The target is a rhodanese domain-containing protein from Boreoeutheria, possibly just one domain of it.

Target sequence: MAGEPTVSLPELRSLLASGRARLFDVRSREEAAAGTIPGALNIPVSELESALQMEPAAFKALYSAEKPKLEENLIFFCQIGKRGLQATQLAQRLGYKGYGLLAGRW

Starting binder sequence: MERKRLVRRIPYPGDLSLDELAAALRRGMRLYREDGRFYVLESLEVRRDPEDGTVELTFDYRPVTEAEYRALAAQ

In silico complex, binder last:
Amino acid sequence: MAGEPTVSLPELRSLLASGRARLFDVRSREEAAAGTIPGALNIPVSELESALQMEPAAFKALYSAEKPKLEENLIFFCQIGKRGLQATQLAQRLGYKGYGLLAGRW
Amino acid sequence: MERKRLVRRIPYPGDLSLDELAAALRRGMRLYREDGRFYVLESLEVRRDPEDGTVELTFDYRPVTEAEYRALAAQ
């Protein structure tokens, strides 16, 4: 099985600087409250499928951020484990450009 | 299978009335899955704190089979 599509930290910085990427922390709310990557929007992976399909106004109300557009690159972070892969696959099934962030310290 | 409850508190500066928000959330959060388990929304309770205007959302989900979940998602 080929590896999931991923971006490195330098690639992430480039995409964010150009305004072409959105960063998501798909860990639990408790984990994100203890610290996350600056600029990341926390959406637990269990909510992601619903979040990407809901109406933009509901998304904005729940997450205090604009719903991503289909043309944006969505970058998913979870430190370790399967949640980043799950999020990437979910986003791709829904027509988004989804990528995992390679692990690193923040 | 066990029921699932999600509780959210949001500052809610949004554009929708609370009734409109509740309706949109009942549609958008109708289906929920976690750790290989599948759920459908049974009720959503919306309460506004009168002092600071924050909104508390309580989603109550009942478990369903994967087949039921996929049938609901295909509607």
């Amino acid at each position: 099985m080929a590896g999931e599509p991923t971006v490195s930290l330098p690639e992430l910085r480039s995409l964010l600087a150009s305004g072409r990427a959105r960063l998501f922390d798909v860990r639990s709310r408790e984990e994100a409250a203890a610290g996350t990557i600056p600029g990341a929007l926390n959406i637990p992976v269990s909510e992601l499928e619903s979040a990407l399909q809901m109406e933009p106004a509901a998304f904005k109300a729940l997450y205090s951020a604009e719903k991503p557009k289909l043309e944006e690159n969505l970058i998913f972070f979870c430190q370790i484990g399967k949640r980043g892969l799950q999020a990437t696959q979910l986003a791709q099934r829904l027509g988004y450009k989804g990528y995992g962030l390679l692990a690193g310290r923040w | 299978m066990e029921r699932k409850r999600l509780v959210r508190r949001i500052p809610y500066p949004g554009d929708l009335s609370l009734d409109e928000l509740a309706a949109a959330l009942r549609r958008g959060m109708r289906l929920y899955r976690e750790d290989g388990r599948f759920y459908v929304l049974e009720s959503l309770e919306v309460r506004r704190d009168p002092e600071d205007g924050t909104v508390e959302l309580t989603f109550d989900y009942r478990p369903v089979t994967e087949a039921e979940y996929r049938a609901l998602a295909a509607q």

Every structure and outcome here was predicted by a model, and none was measured in an experiment.

The first design changed the binder's second strand with Arg33Lys, and predicted binding affinity held steady. Arg33 had only grazed the target's Ser46 and Glu49. Lysine formed a salt bridge with Glu49 but also sat near the target's positively charged Arg93, so attraction and repulsion may have cancelled. The starting binder remained the running best.

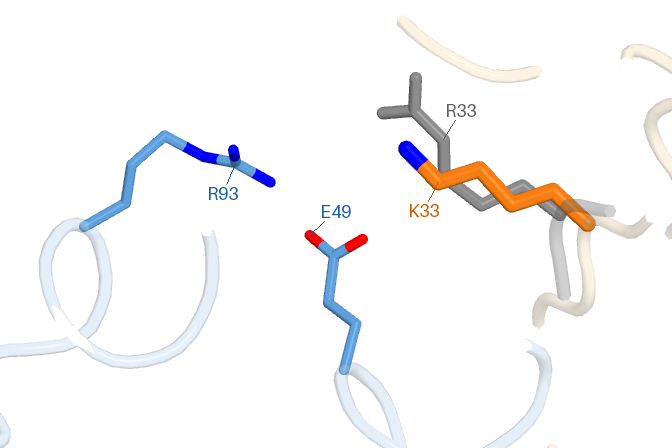
Arg33Lys beside the target's Glu49 and Arg93, with the old side chain in gray, the new one in orange and target residues in blue. The close-ups each come from a single predicted structure, whose polar contacts are dashed; the text goes by what most predictions agree on, which may be fewer bonds.

Next came Leu16Met, in a loop, together with Arg33Leu. Predicted binding to the target after these changes: improved. Met16 rested against the target's Ala57, as leucine had, while Leu33 made a backbone-to-backbone hydrogen bond with the target's Ser46. The binder's Met29 and Leu31 also gained packing against the target's Glu47 and Glu49, respectively, though binder Glu34 eased away from Ser46. A better-seated strand may explain the gain, but neither change was tested alone. Both were carried forward in the new running best.

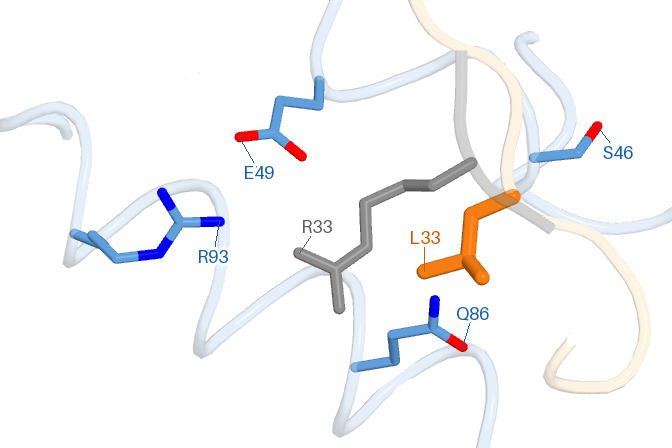
Arg33Leu with the target's Ser46, Glu49, Gln86 and Arg93.

The takeaway for Leu25Asn, in the first helix, with Leu31Thr, in the second strand, was that predicted binding deteriorated sharply. Leu25 had packed against the target's Leu62, and Leu31 had lain against its Glu49 while making a backbone hydrogen bond to its Ser50. With smaller, polar side chains at both positions, the binder could not be placed reliably. Lost hydrophobic packing is a plausible cause, though either change could be responsible.

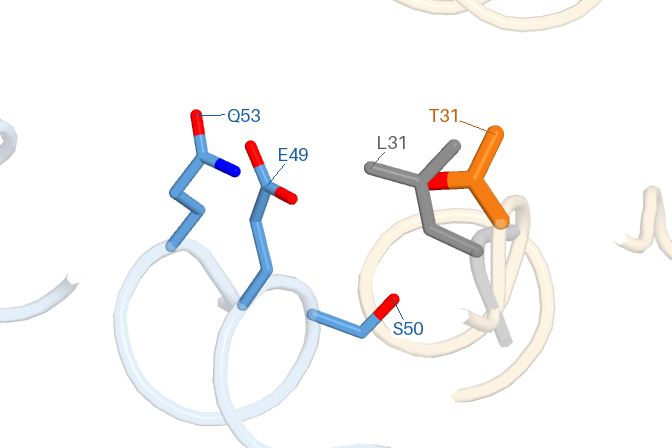
Leu31Thr, overlaid on the earlier design's pose, with the target's Glu49, Ser50 and Gln53.

There was reason to expect that Ala73Leu, in the second helix, made binding weaker. Alanine had just brushed the target's Glu49 and Gln53. Leucine packed against Glu49, but the binder's Leu31 lost its own contact there, suggesting that the larger side chain displaced a useful neighbor.

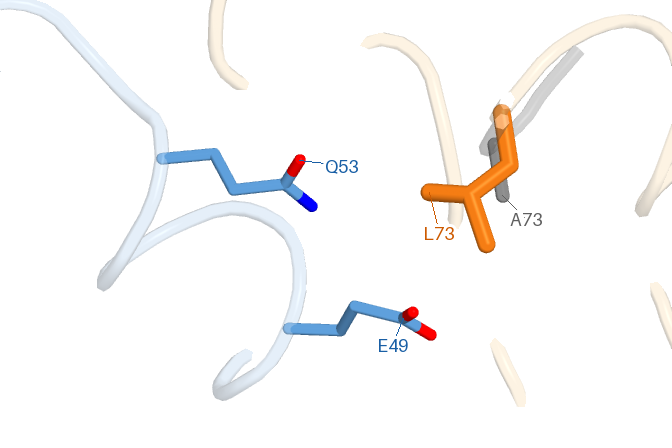
Ala73Leu with the target's Glu49 and Gln53.

For the variant combining the loop changes Pro11Ala and Met29Asp, predicted affinity declined steeply. Pro11 had no consistent contact with the target, whereas Met29 had nestled among its Glu47, Met54 and Leu62. The model found no dependable way to dock the variant. Aspartate seems a poor match for a greasy patch bordered by an acid, although losing the proline could also have unsettled its loop.

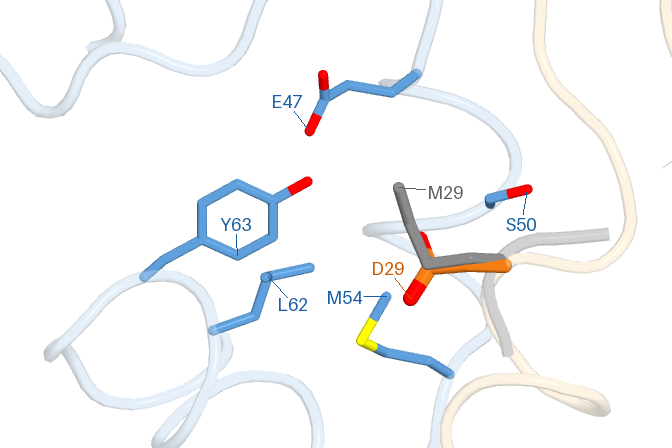
Met29Asp, overlaid on the earlier design's pose, with the target's Glu47, Ser50, Met54, Leu62 and Tyr63.

Predicted binding after Glu34Val, in the second strand: greatly reduced. Glutamate had only skimmed the target's Ser46, and valine packed against it. That closer contact does not explain the loss.

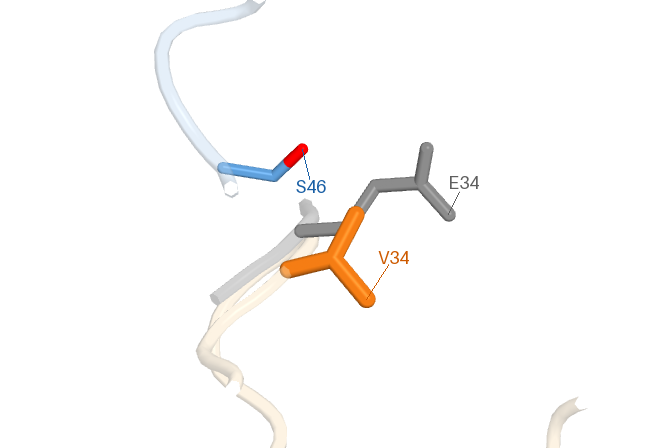
Glu34Val beside the target's Ser46.

For Leu6His, in the first strand, with Arg70Asp, in the second helix, the takeaway was much poorer predicted binding. Leu6 had lightly touched the target's Arg29 and Glu47, and Arg70 had formed a salt bridge with its Glu49 while lying near its Arg93. Neither replacement held a contact, and the binder's Leu31 stopped packing against Glu49. Swapping a positive charge for a negative one near that glutamate may have hurt, but the histidine's share is unknown.

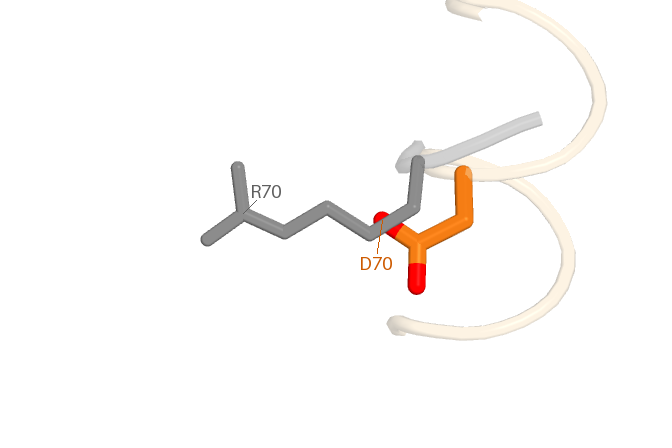
Arg70Asp, with the old binder overlaid on the new pose and no target residue close enough to draw.

Tyr61Phe, in the fourth strand, was expected to make binding stronger. Neither side chain had a lasting contact with the target, so removing the hydroxyl presumably acted indirectly. The binder's Leu6 and Tyr32 gained packing against the target's Glu47, while binder Met29 let go of the target's Met54 and Leu62. Phe61 joined Met16 and Leu33 in the new running best.

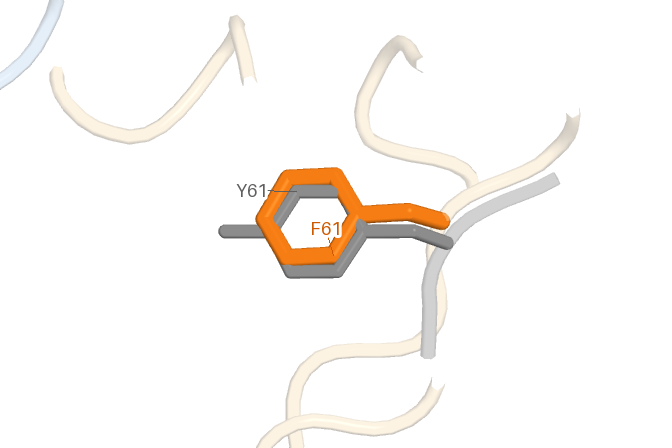
Tyr61Phe, with no target residue close enough to draw.

For the variant with Ile10Val and Leu57Ile, in the first and fourth strands, predicted affinity stayed about level. Ile10 had grazed the target's Ala61 and Leu62, and valine packed against Leu62. Binder position 57 stayed at the fringe of that same leucine. Meanwhile, the binder's Leu25 lost its contact with Leu62, and its Gly28 lost a backbone hydrogen bond to the target's Ser50. Gains and losses may have balanced, and neither change was kept.

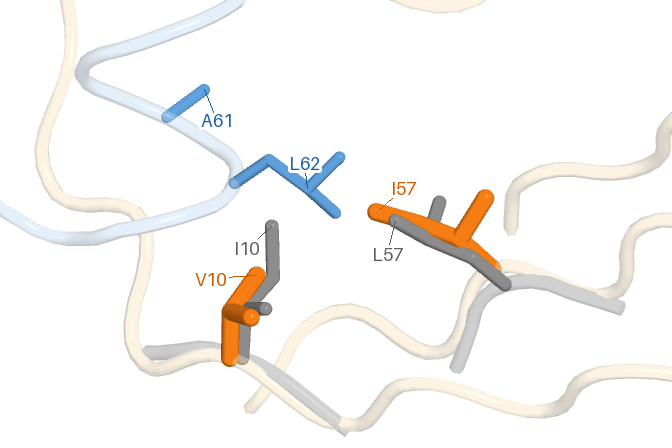
Ile10Val and Leu57Ile with the target's Ala61 and Leu62.

Predicted binding after Glu34Asp: essentially unchanged. The shorter acid gave up a faint contact with the target's Ser46, apparently at no cost. Set beside the valine result, this suggests that charge or polarity mattered more here than touching Ser46. The running best kept its glutamate.

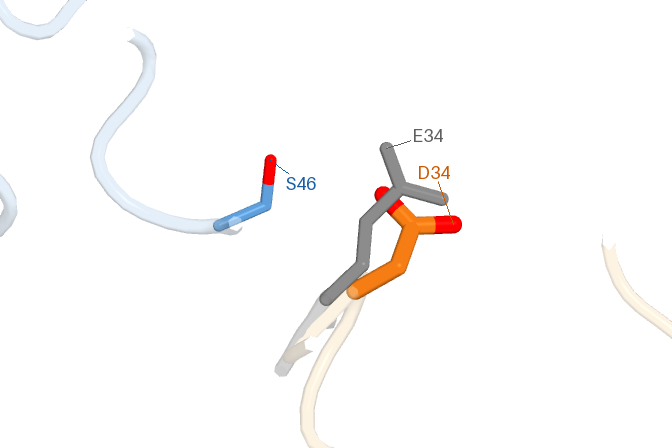
Glu34Asp beside the target's Ser46.

The takeaway for the loop changes Pro11Gln and Met16Phe was a large drop in predicted binding. Pro11 had brushed the target's Ser64, and glutamine made no stable contact. Phe16 still packed against the target's Ala57, and the binder's Tyr69 and Arg70 even gained contacts with the target's Glu49. The contacts leave the drop unexplained, though a bulkier ring or a floppier loop could have contributed.

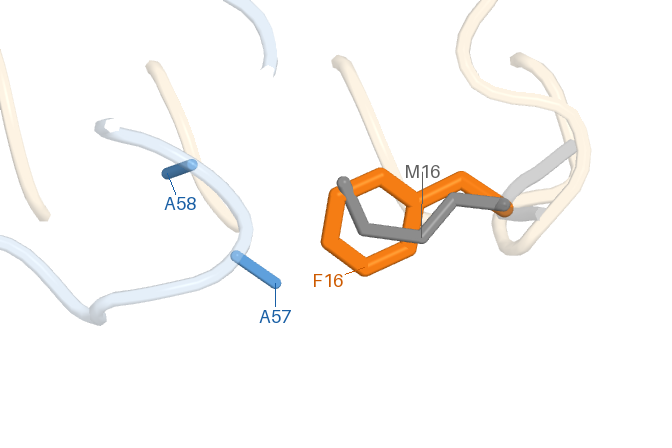
Met16Phe with the target's Ala57 and Ala58.

There was reason to expect that Arg30Trp, in a loop, together with Arg70Gln made binding far weaker. Arg30 had hydrogen-bonded through its backbone to the target's Ser50, which tryptophan hardly reached. Gln70 no longer put a positive charge near the target's Arg93, but made no regular contact either, and binder Leu6 came off the target's Glu47. The bulky ring may have disturbed the loop, although this was also another design that lost Arg70 and fared poorly.

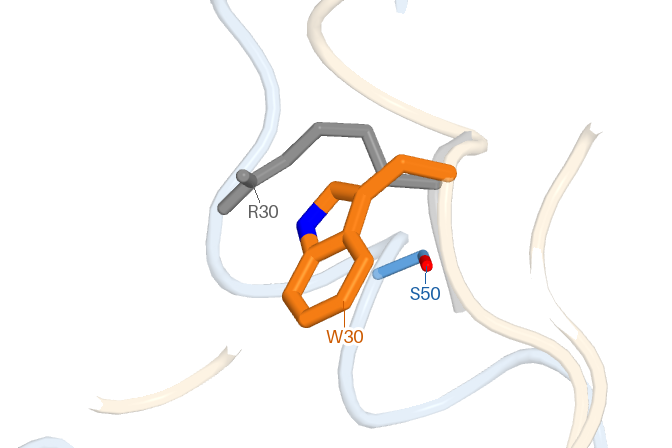
Arg30Trp beside the target's Ser50.

For the Tyr69Leu variant, changed in the second helix, predicted affinity fell a long way. Tyrosine had hydrogen-bonded to the target's Glu49, something a leucine side chain cannot do. The binder also lost Leu31's packing against Glu49 and Gly28's hydrogen bond to the target's Ser50, so the tyrosine probably helped anchor this whole region.

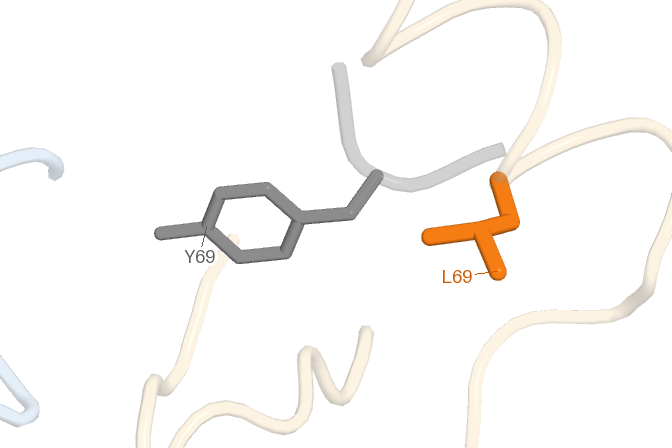
Tyr69Leu, with the old binder overlaid on the new pose and no target residue close enough to draw.

Predicted binding after Arg8Ile, in the first strand: sharply reduced. Despite their like charges, Arg8 had packed against the target's Arg29, and it had both packed against the target's Leu62 and hydrogen-bonded to its backbone. Isoleucine lay against the target's Glu47 instead, and the binder shifted. Binder residues 9 and 10 found new contacts, but the salt bridge from binder Arg27 to target Glu55 broke, and binder Met16 left target Ala57. Arginine's long reach and hydrogen bonding seem to have held the pose.

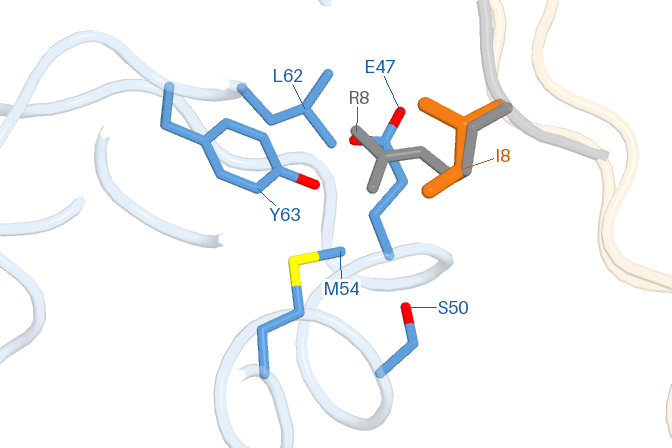
Arg8Ile, with the old binder overlaid on the new pose, among the target's Glu47, Ser50, Met54, Leu62 and Tyr63.

The takeaway for Leu25Ile was that predicted binding held steady. Isoleucine preserved the hydrophobic contact with the target's Leu62. The binder's Tyr69 gained packing against the target's Glu49, while its Leu6, Arg8 and Met16 each lost some. Either side chain appeared to serve, and the running best kept leucine.

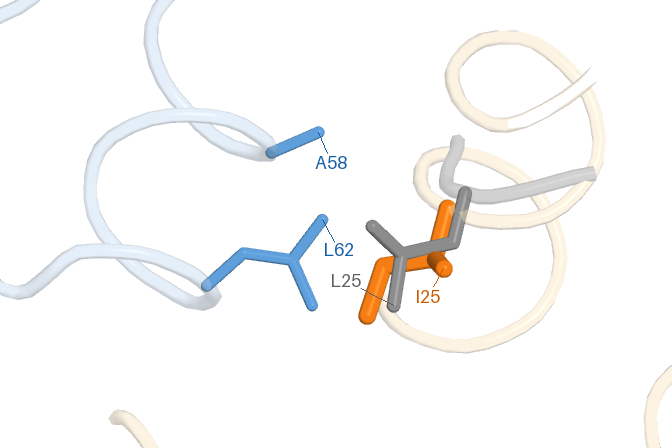
Leu25Ile with the target's Ala58 and Leu62.

Gly28Glu, in the first helix, with Tyr32Glu, in the second strand, was expected to make binding much weaker. Gly28 had made a backbone hydrogen bond to the target's Ser50, and Tyr32 had lain across its Ser46 and Glu47. No convincing binding arrangement emerged for the variant. Crowding at the glycine, loss of the ring and added negative charge against an acidic surface are all possible causes.

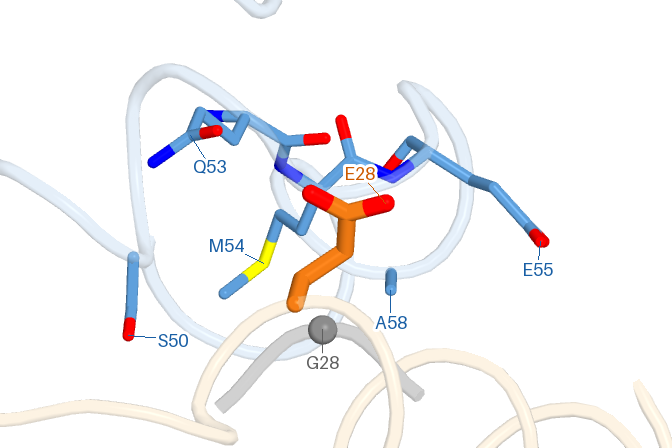
Gly28Glu, overlaid on the earlier design's pose, with the target's Ser50, Gln53, Met54, Glu55 and Ala58.

The best design overall carried Leu16Met, Arg33Leu and Tyr61Phe. It was predicted to bind far better than the starting binder, and its interface was modelled with confidence.

Final binder sequence: MERKRLVRRIPYPGDMSLDELAAALRRGMRLYLEDGRFYVLESLEVRRDPEDGTVELTFDFRPVTEAEYRALAAQ

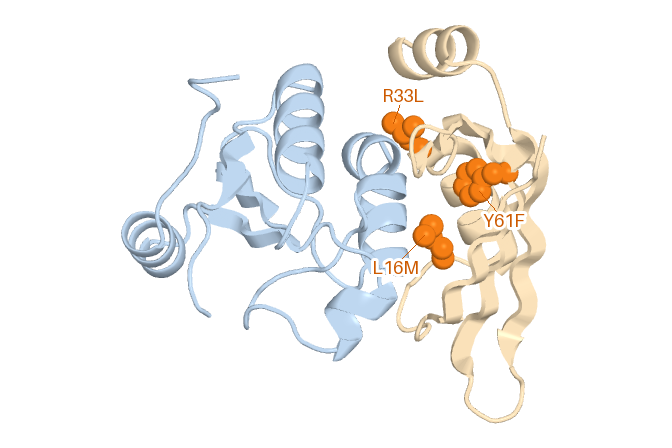
The final complex, with the target in pale blue, the binder in pale orange and side chains that differ from the start as orange spheres.

The predictions favor a binder that lays its backbone along the target's Ser46 and Ser50, with hydrogen bonds from binder positions 28, 30, 31 and 33. Around the target's Glu47 and Glu49, they favor packing from binder Leu6, Met29, Leu31 and Tyr32, plus a hydrogen bond from Tyr69. The target's Leu62 suits leucine or isoleucine at binder position 25 and arginine at 8. Binder Met16 covers the target's Ala57, and binder Arg27 pairs with its Glu55. Phenylalanine is preferred to tyrosine at binder position 61, and either acid works at 34.

On the binder, the predictions argue against leucine at 69 or 73, isoleucine at 8 and valine at 34. Less certainly, because the changes came in pairs, they discourage acids at 28, 29 and 32, small polar residues at 25 and 31, bulky rings at 16 and 30, and replacing Pro11 or Arg70.